A protein surface that mixes opposite charges with greasy side chains is awkward to bind: a group that suits one neighbor may repel the next, and any polar atom stripped of water needs a new partner. The target here, a DUF4214 domain-containing protein from an unclassified Caulobacter, offered such a surface, with arginines and a glutamate set among hydrophobic residues on a largely helical face. The binder was a nanobody, numbered here sequentially along its chain. All structures and binding effects below were computed, not measured.

Target sequence: MTAGDRFIQSAPLKARFRDAHERRAYQRALEVARRIVDDPSLLEKGRAFLDRFVKDDPRQRRGYALWIETLRLEPEQVVRLLIADDEQGAFLRETAPVFTTISPDMARQLTSRSA

Starting nanobody: EVQLQASGGGLVQAGGSLRLSCAASGRTSTVLDVAWFRQAPGKEREFVTAIGILGLSTSYTDSVKGRFTISRDNAKNTVYLEMNSLKPEDTAVYYCATVRTVSSRLSRREKSYDYWGQGTQVTVSS

Modelled complex:
Amino acid sequence: MTAGDRFIQSAPLKARFRDAHERRAYQRALEVARRIVDDPSLLEKGRAFLDRFVKDDPRQRRGYALWIETLRLEPEQVVRLLIADDEQGAFLRETAPVFTTISPDMARQLTSRSA
Amino acid sequence: EVQLQASGGGLVQAGGSLRLSCAASGRTSTVLDVAWFRQAPGKEREFVTAIGILGLSTSYTDSVKGRFTISRDNAKNTVYLEMNSLKPEDTAVYYCATVRTVSSRLSRREKSYDYWGQGTQVTVSS
């Protein structure tokens, strides 16, 4: 059992969703959080994505600023905010940079387990 | 385009307290990272403290840690500096500054800050 697995098992998770799209997005965020706990260097990849693709886009200015401040925190605190069941957590998930790629097979597994 | 107004300075006895305010005005969204710098006569301007837009990240120079507290009220677009246990060496003109864009760090370097307020004088007598 990895540190990421233990983190997810002990974290207060979002339980209510408006639709299946929101639930699938949350399941993907949980997998991203788990991987970041296991490998915090993935946060550097997210920072690079923000700087390359998001920094100079005026439409994404709020998301960029929020994510840059969030990424200043310790990795477990970052992931706790990412998976939080509140308005800030939802906005962070909607604006999240690419930290890691989730394969189509894994995405299907996460979705079918929730159905 | 943002204008910053630092206020709340004054003359206090050693051991006293002051609260500085840095109010942003004009047609502005919530200011991003904000820092306080200070400059004593004959010295270079030095970093005092900074706060990020969420208030989740703060930074303090060692000489003020435990005595000064930075905070912000985003509804008022205002950043505060509570200064307690003031010492004569805290005597300086205090400036607040903000950035046009955020960076990966909450910067302590004055050249990282794009917009500067007028200073407010703090004088601590022995």
């Amino acid at each position: 059992m990895t540190a990421g697995d233990r983190f997810i098992q002990s974290a207060p998770l979002k339980a209510r969703f408006r639709d299946a799209h929101e639930r699938r997005a949350y399941q993907r965020a949980l997998e991203v959080a788990r991987r970041i706990v296991d490998d915090p260097s993935l946060l550097e990849k997210g920072r690079a994505f923000l700087d390359r693709f998001v920094k100079d886009d005026p439409r994404q200015r709020r998301g960029y600023a929020l994510w840059i401040e969030t990424l200043r925190l310790e990795p477990e605190q970052v992931v706790r905010l990412l998976i939080a069941d509140d308005e800030q957590g939802a906005f962070l998930r909607e604006t999240a940079p690419v930290f890691t790629t989730i394969s189509p097979d894994m995405a299907r597994q996460l979705t079918s387990r929730s159905a | 385009e943002v204008q910053l107004q630092a206020s709340g300075g004054g003359l206090v006895q050693a051991g006293g307290s002051l609260r500085l305010s840095c109010a942003a005005s004009g047609r502005t969204s919530t200011v991003l990272d904000v820092a306080w710098f200070r400059q004593a006569p004959g010295k270079e301007r030095e970093f005092v403290t900074a706060i990020g837009i969420l208030g989740l990240s703060t930074s303090y120079t060692d000489s003020v840690k435990g005595r000064f507290t930075i905070s912000r009220d985003n509804a008022k677009n205002t950043v505060y500096l509570e200064m307690n246990s003031l010492k004569p060496e805290d005597t300086a003109v205090y400036y607040c500054a903000t950035v046009r864009t955020v960076s990966s760090r909450l910067s302590r370097r004055e050249k990282s800050y794009d917009y500067w307020g007028q200073g407010t004088q703090v004088t601590v007598s022995s």

In the starting model, the binder's CDR2 backbone, from I53 to S57, hydrogen-bonded to target E69. Target R72 formed a salt bridge with D33 in CDR1 and hydrogen bonds with S57 and the CDR3 backbone. Binder V102 rested against target Y64, A65 and I68. This design was the first lead, and each variant was made from, and compared with, the current lead.

The first variant combined L56N in CDR2 with S103E in CDR3, and predicted affinity decreased sharply. Binder L56 had bonded to target E69 through its backbone and leaned on L73, while the S103 backbone had bonded to R72. The new complex could not be modelled reliably, so neither edit could be singled out.

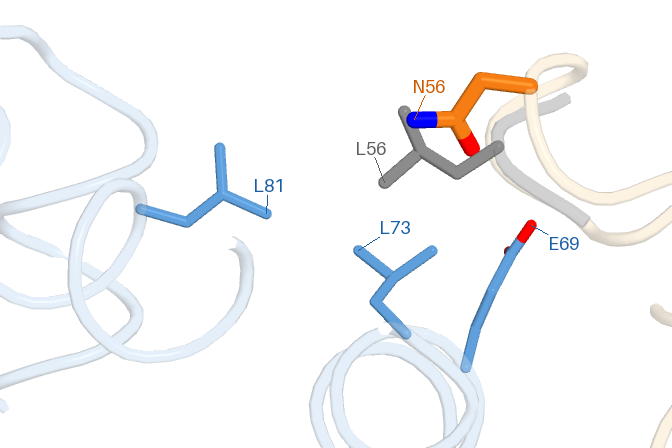
L56N near target E69, L73 and L81, with the variant laid onto the earlier pose; in close-ups the old side chain is gray, the new one orange and target residues blue. Dashes in these pictures mark polar contacts in a single prediction; the text goes by what most predictions agree on, which may be fewer bonds.

S104E, in CDR3, was predicted to be neutral. The serine had only grazed target R47, I68 and R72, whereas the longer glutamate lay against R47. Their charges were complementary, but no salt bridge appeared, and the lead was kept.

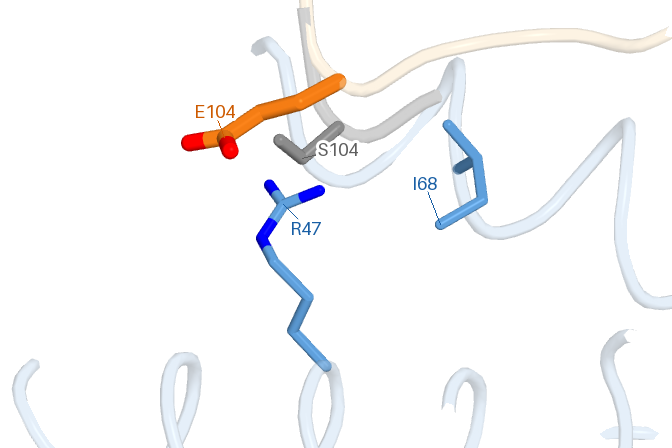
S104E with target R47 and I68.

With L56Q, predicted affinity stayed about level. Glutamine kept the backbone bond to target E69 but gave up the leucine's contact with L73, and neighboring binder S57 lost a hydrogen bond to E69. A hydrophobic side chain apparently was not essential at 56.

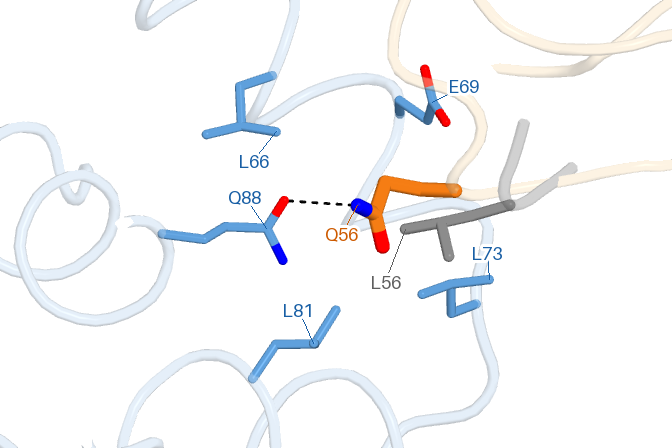
L56Q with target L66, E69, L73, L81 and Q88.

Pairing D33V with L56G made the modelled interface deteriorate severely. No dependable binding geometry emerged. Valine could not replace the salt bridge from binder D33 to target R72, while glycine removed the side chain touching L73 and may have loosened CDR2. Either could have been responsible.

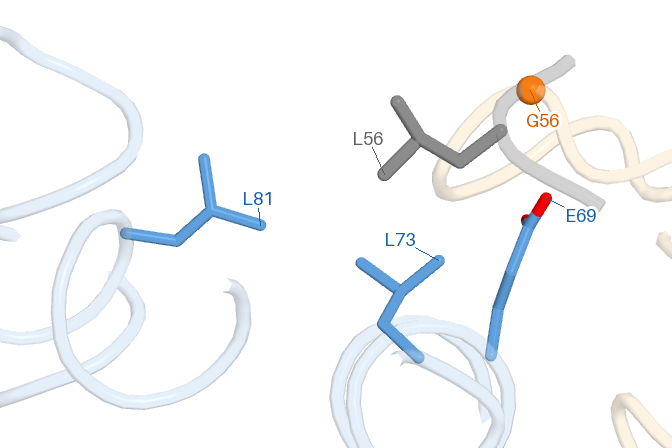
L56G, laid onto the earlier pose, with target E69, L73 and L81.

L56I left predicted affinity essentially unchanged. Isoleucine preserved the hydrophobic contact with target L73 but lost the backbone bond to E69, and binder S57 traded a hydrogen bond to E69 for simple packing. Branching beside the backbone seemed tolerable without offering any advantage.

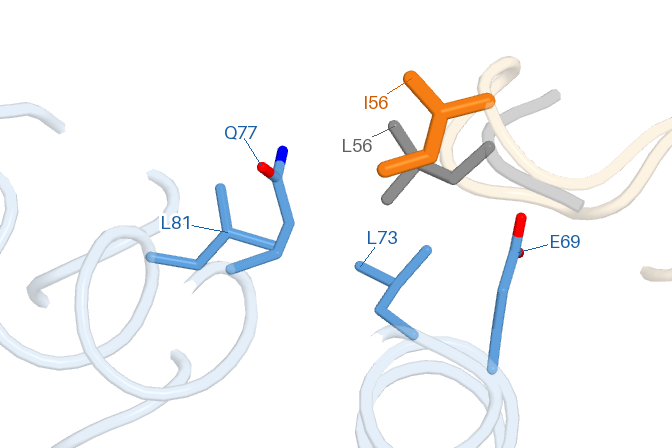
L56I with target E69, L73, Q77 and L81.

G52N, in CDR2, was predicted to be strongly deleterious. The glycine had made only faint contact with target E69 and R72, yet replacing it left no trustworthy model of the complex. Asparagine may have crowded those residues, or disturbed a loop shape that depended on glycine. A sparsely contacting position was not necessarily free space.

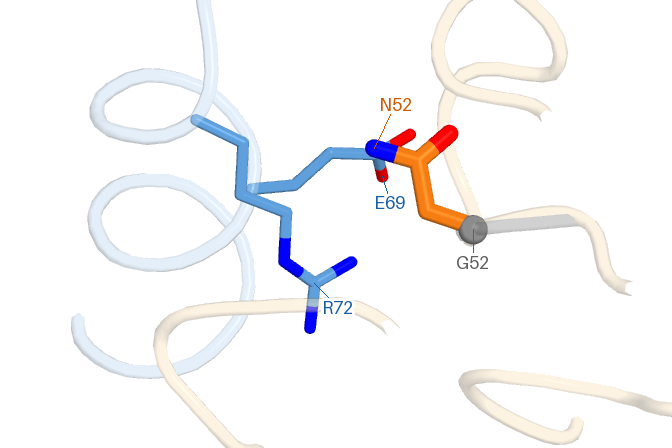
G52N, laid onto the earlier pose, with target E69 and R72.

Next came S57D with S103W, and predicted affinity decreased steeply. Binder S57 had hydrogen-bonded to both target E69 and R72, and the S103 backbone to R72. Aspartate would put a negative charge beside E69, and tryptophan would add considerable bulk, but with the pose unresolved both explanations remained conjecture.

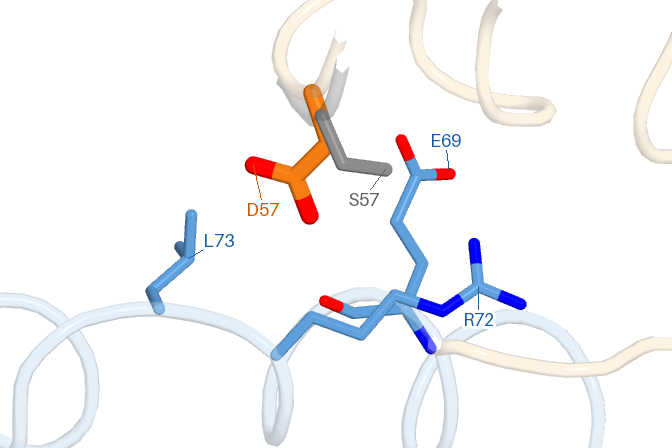
S57D, laid onto the earlier pose, with target E69, R72 and L73.

S103D alone had little effect on predicted affinity. Aspartate retained the serine's backbone bond to target R72, an interaction that needs no particular side chain. Negative charge at 103 was therefore tolerable, at least on a short residue.

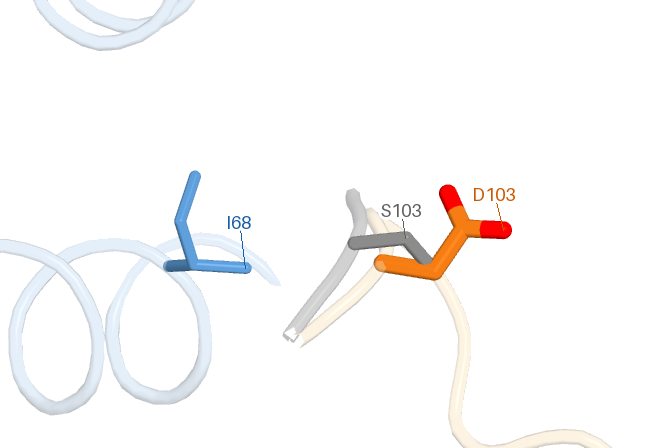
S103D with target I68.

The modelled interface improved with R105Q in CDR3. The arginine's backbone had bonded to target R72, whereas glutamine only brushed it, and binder I53 gained contact with L66. Removing a positive charge near an arginine-rich surface plausibly outweighed the lost bond. This variant became the current lead.

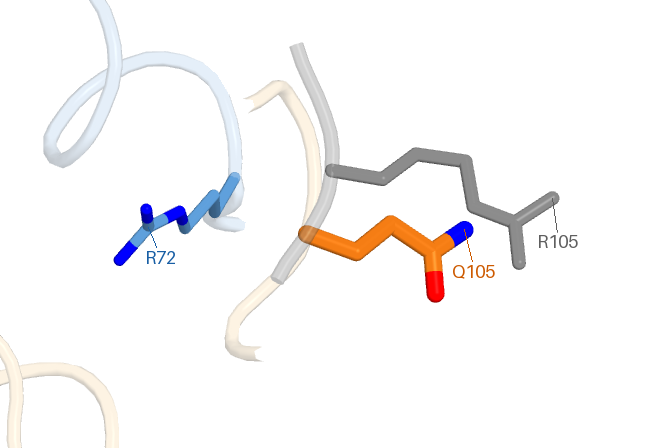
R105Q with target R72.

I53E, in CDR2, increased predicted affinity substantially. Glutamate kept the backbone bond to target E69 and dropped the isoleucine's contact with L66. Around it, binder L54 reached A65, L56 gained packing and a backbone bond with E69, and D33 no longer sat close to the like-charged E69, although V102 lost contact with Y64 and A65. The glutamate made no salt bridge in this model, so the gain may have come from reseating the loops and from general attraction to the target's arginines. The edit was carried forward.

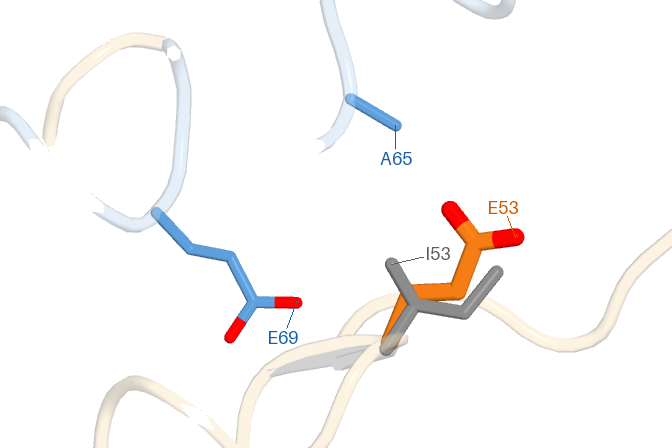
I53E with target A65 and E69, the old binder laid onto the new pose.

On this background, L56M was predicted to be neutral. Leucine had been lying against target E69, T70 and L73; the more flexible methionine touched L66 and E69 instead and held the same backbone bond. Once again, position 56 changed neighbors without a clear effect.

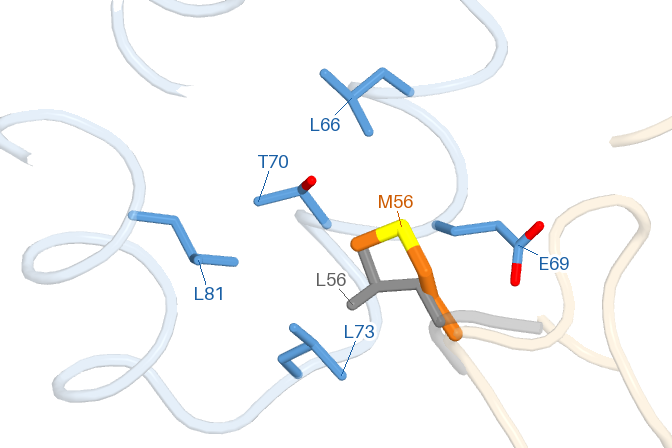
L56M with target L66, E69, T70, L73 and L81.

When S104N was combined with L106I, both in CDR3, predicted affinity decreased. In the current lead, binder S104 hydrogen-bonded to target D51 through side chain and backbone; asparagine kept only the contact with R47. Isoleucine at 106 still lay against R72. Binder G55 gained a backbone bond to E69, but T101 and V102 let go of R61, and Q105 lost a backbone bond it had by then made to R72. CDR3 seemed less well seated, though either edit could have caused that.

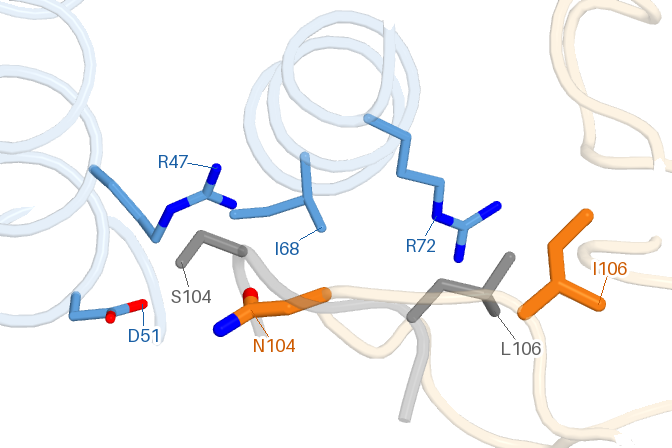
S104N and L106I with target R47, D51, I68 and R72.

S57H caused a large decrease in predicted affinity. Histidine kept the backbone bond to target E69 and touched L73, but lost the serine's side-chain bonds to E69 and R72. Farther away, binder T101 and V102 released R61, and S104 lost its backbone bond to D51. The ring probably could not fit where a small hydroxyl had bridged opposite charges.

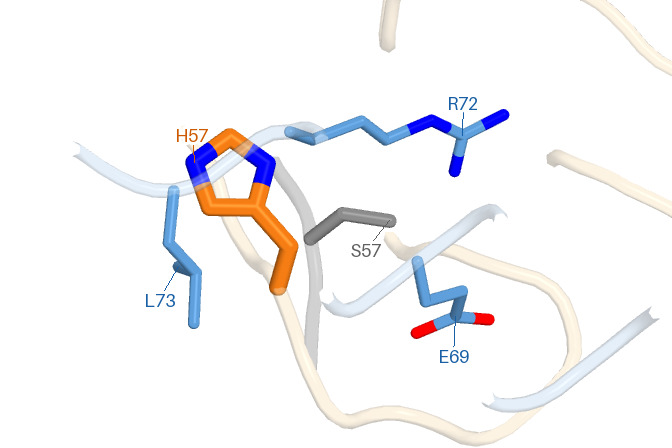
S57H with target E69, R72 and L73.

L54Y together with S104N was predicted to be beneficial. Tyrosine covered target A65, L66 and E69 as leucine had, and kept the backbone bond to E69. Asparagine left R47 and D51, hydrogen-bonding instead to R61 and, through its backbone, to R72. Binder E53 now formed a salt bridge with R62, while V102 gained a backbone bond to R61 and contact with R62. These gains apparently outweighed the loss of L56's contact with L73 and of the bonds from T101 to R61 and Q105 to R72. Both edits entered the current lead, with the credit undivided. That S104N had also appeared in a less favorable pair showed how little a double edit reveals about either half.

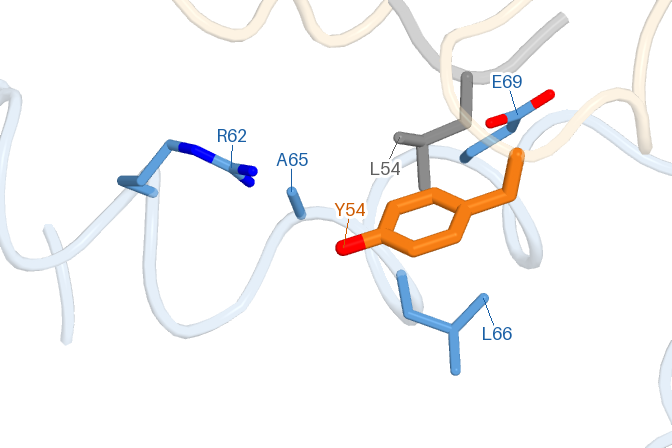
L54Y with target R62, A65, L66 and E69.

Predicted affinity held steady with Y54F. Phenylalanine reproduced the tyrosine's contacts with target A65, L66 and E69, including the backbone bond. The hydroxyl thus appeared dispensable, with the ring supplying the packing. Tyrosine stayed.

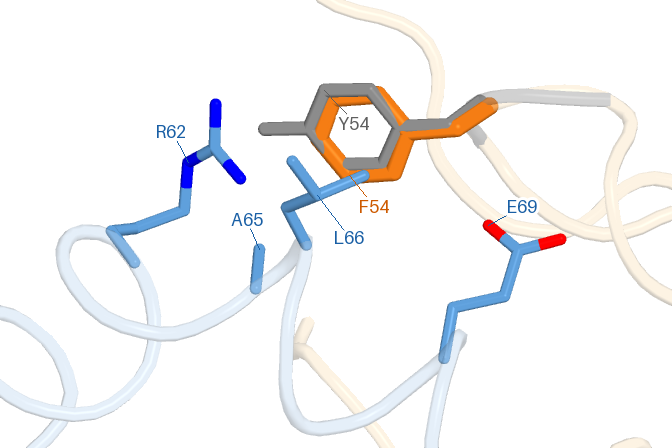
Y54F with target R62, A65, L66 and E69.

V102I, in CDR3, left the modelled interface about as good as before. Like valine, isoleucine nestled among target R61, R62, A65 and I68 and bonded to R61 through its backbone. Binder Y54 picked up a hydrogen bond to R62, but neither that nor the extra carbon brought a clear benefit.

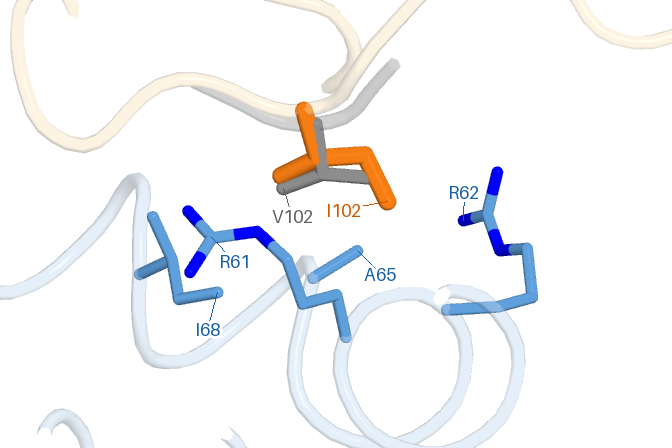
V102I with target R61, R62, A65 and I68.

S103A was likewise predicted to be neutral. The backbone bond to target R72 survived removal of the hydroxyl, as it had survived aspartate earlier. Position 103 seemed to contribute mainly through its main chain.

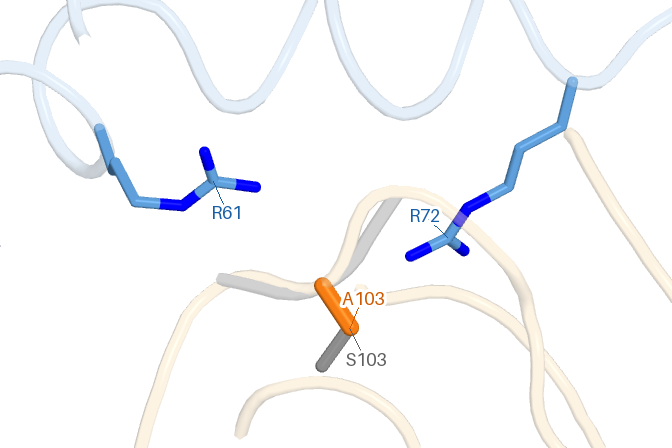
S103A with target R61 and R72.

With D33N and V102A together, the modelled interface deteriorated drastically, and the binder could not be placed with any certainty. Asparagine removed the charge that had paired with target R72, and alanine trimmed the side chain lying among R61, R62, A65 and I68. Both losses were plausible causes, and neither was tested alone.

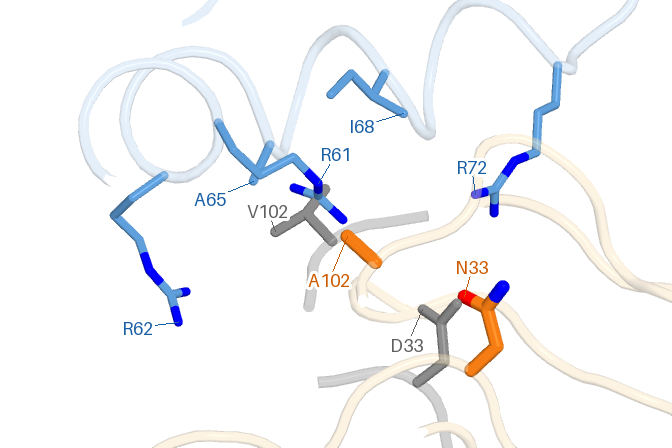
V102A and D33N with target R61, R62, A65, I68 and R72.

The best design overall carried I53E, L54Y, S104N and R105Q. Its predicted affinity was far higher than that of the starting nanobody, and its interface was modelled with confidence.

Final nanobody: EVQLQASGGGLVQAGGSLRLSCAASGRTSTVLDVAWFRQAPGKEREFVTAIGEYGLSTSYTDSVKGRFTISRDNAKNTVYLEMNSLKPEDTAVYYCATVRTVSNQLSRREKSYDYWGQGTQVTVSS

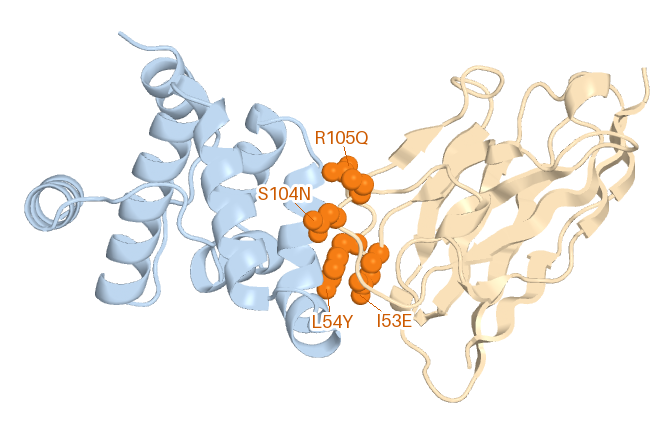
The whole final complex, with the target pale blue, the binder pale orange and side chains that differ from the start as orange spheres.

For this target, the predictions favored a CDR2 whose backbone hydrogen-bonds to target E69, with glycine at binder position 52 and a small serine at 57 bridging E69 and R72. They favored acidic side chains facing the target's arginines, E53 for R62 and D33 for R72, although D33 was only ever changed alongside another edit. Neutral glutamine was preferred to arginine at 105.

Packing came from an aromatic ring at binder position 54, over target A65 and L66, and from valine or isoleucine at 102, against A65, I68 and the arginines R61 and R62. The CDR3 backbone at 103 and 104 held R72, with L106 alongside, and N104 reached R61 in the presence of Y54. There was latitude at 56, which accepted glutamine, isoleucine or methionine, and at 103, which accepted aspartate or alanine. The predictions argued against added bulk at 52 or 57 and against positive charge at 105, and, more tentatively, against removing the charge at 33 or shrinking the side chain at 102.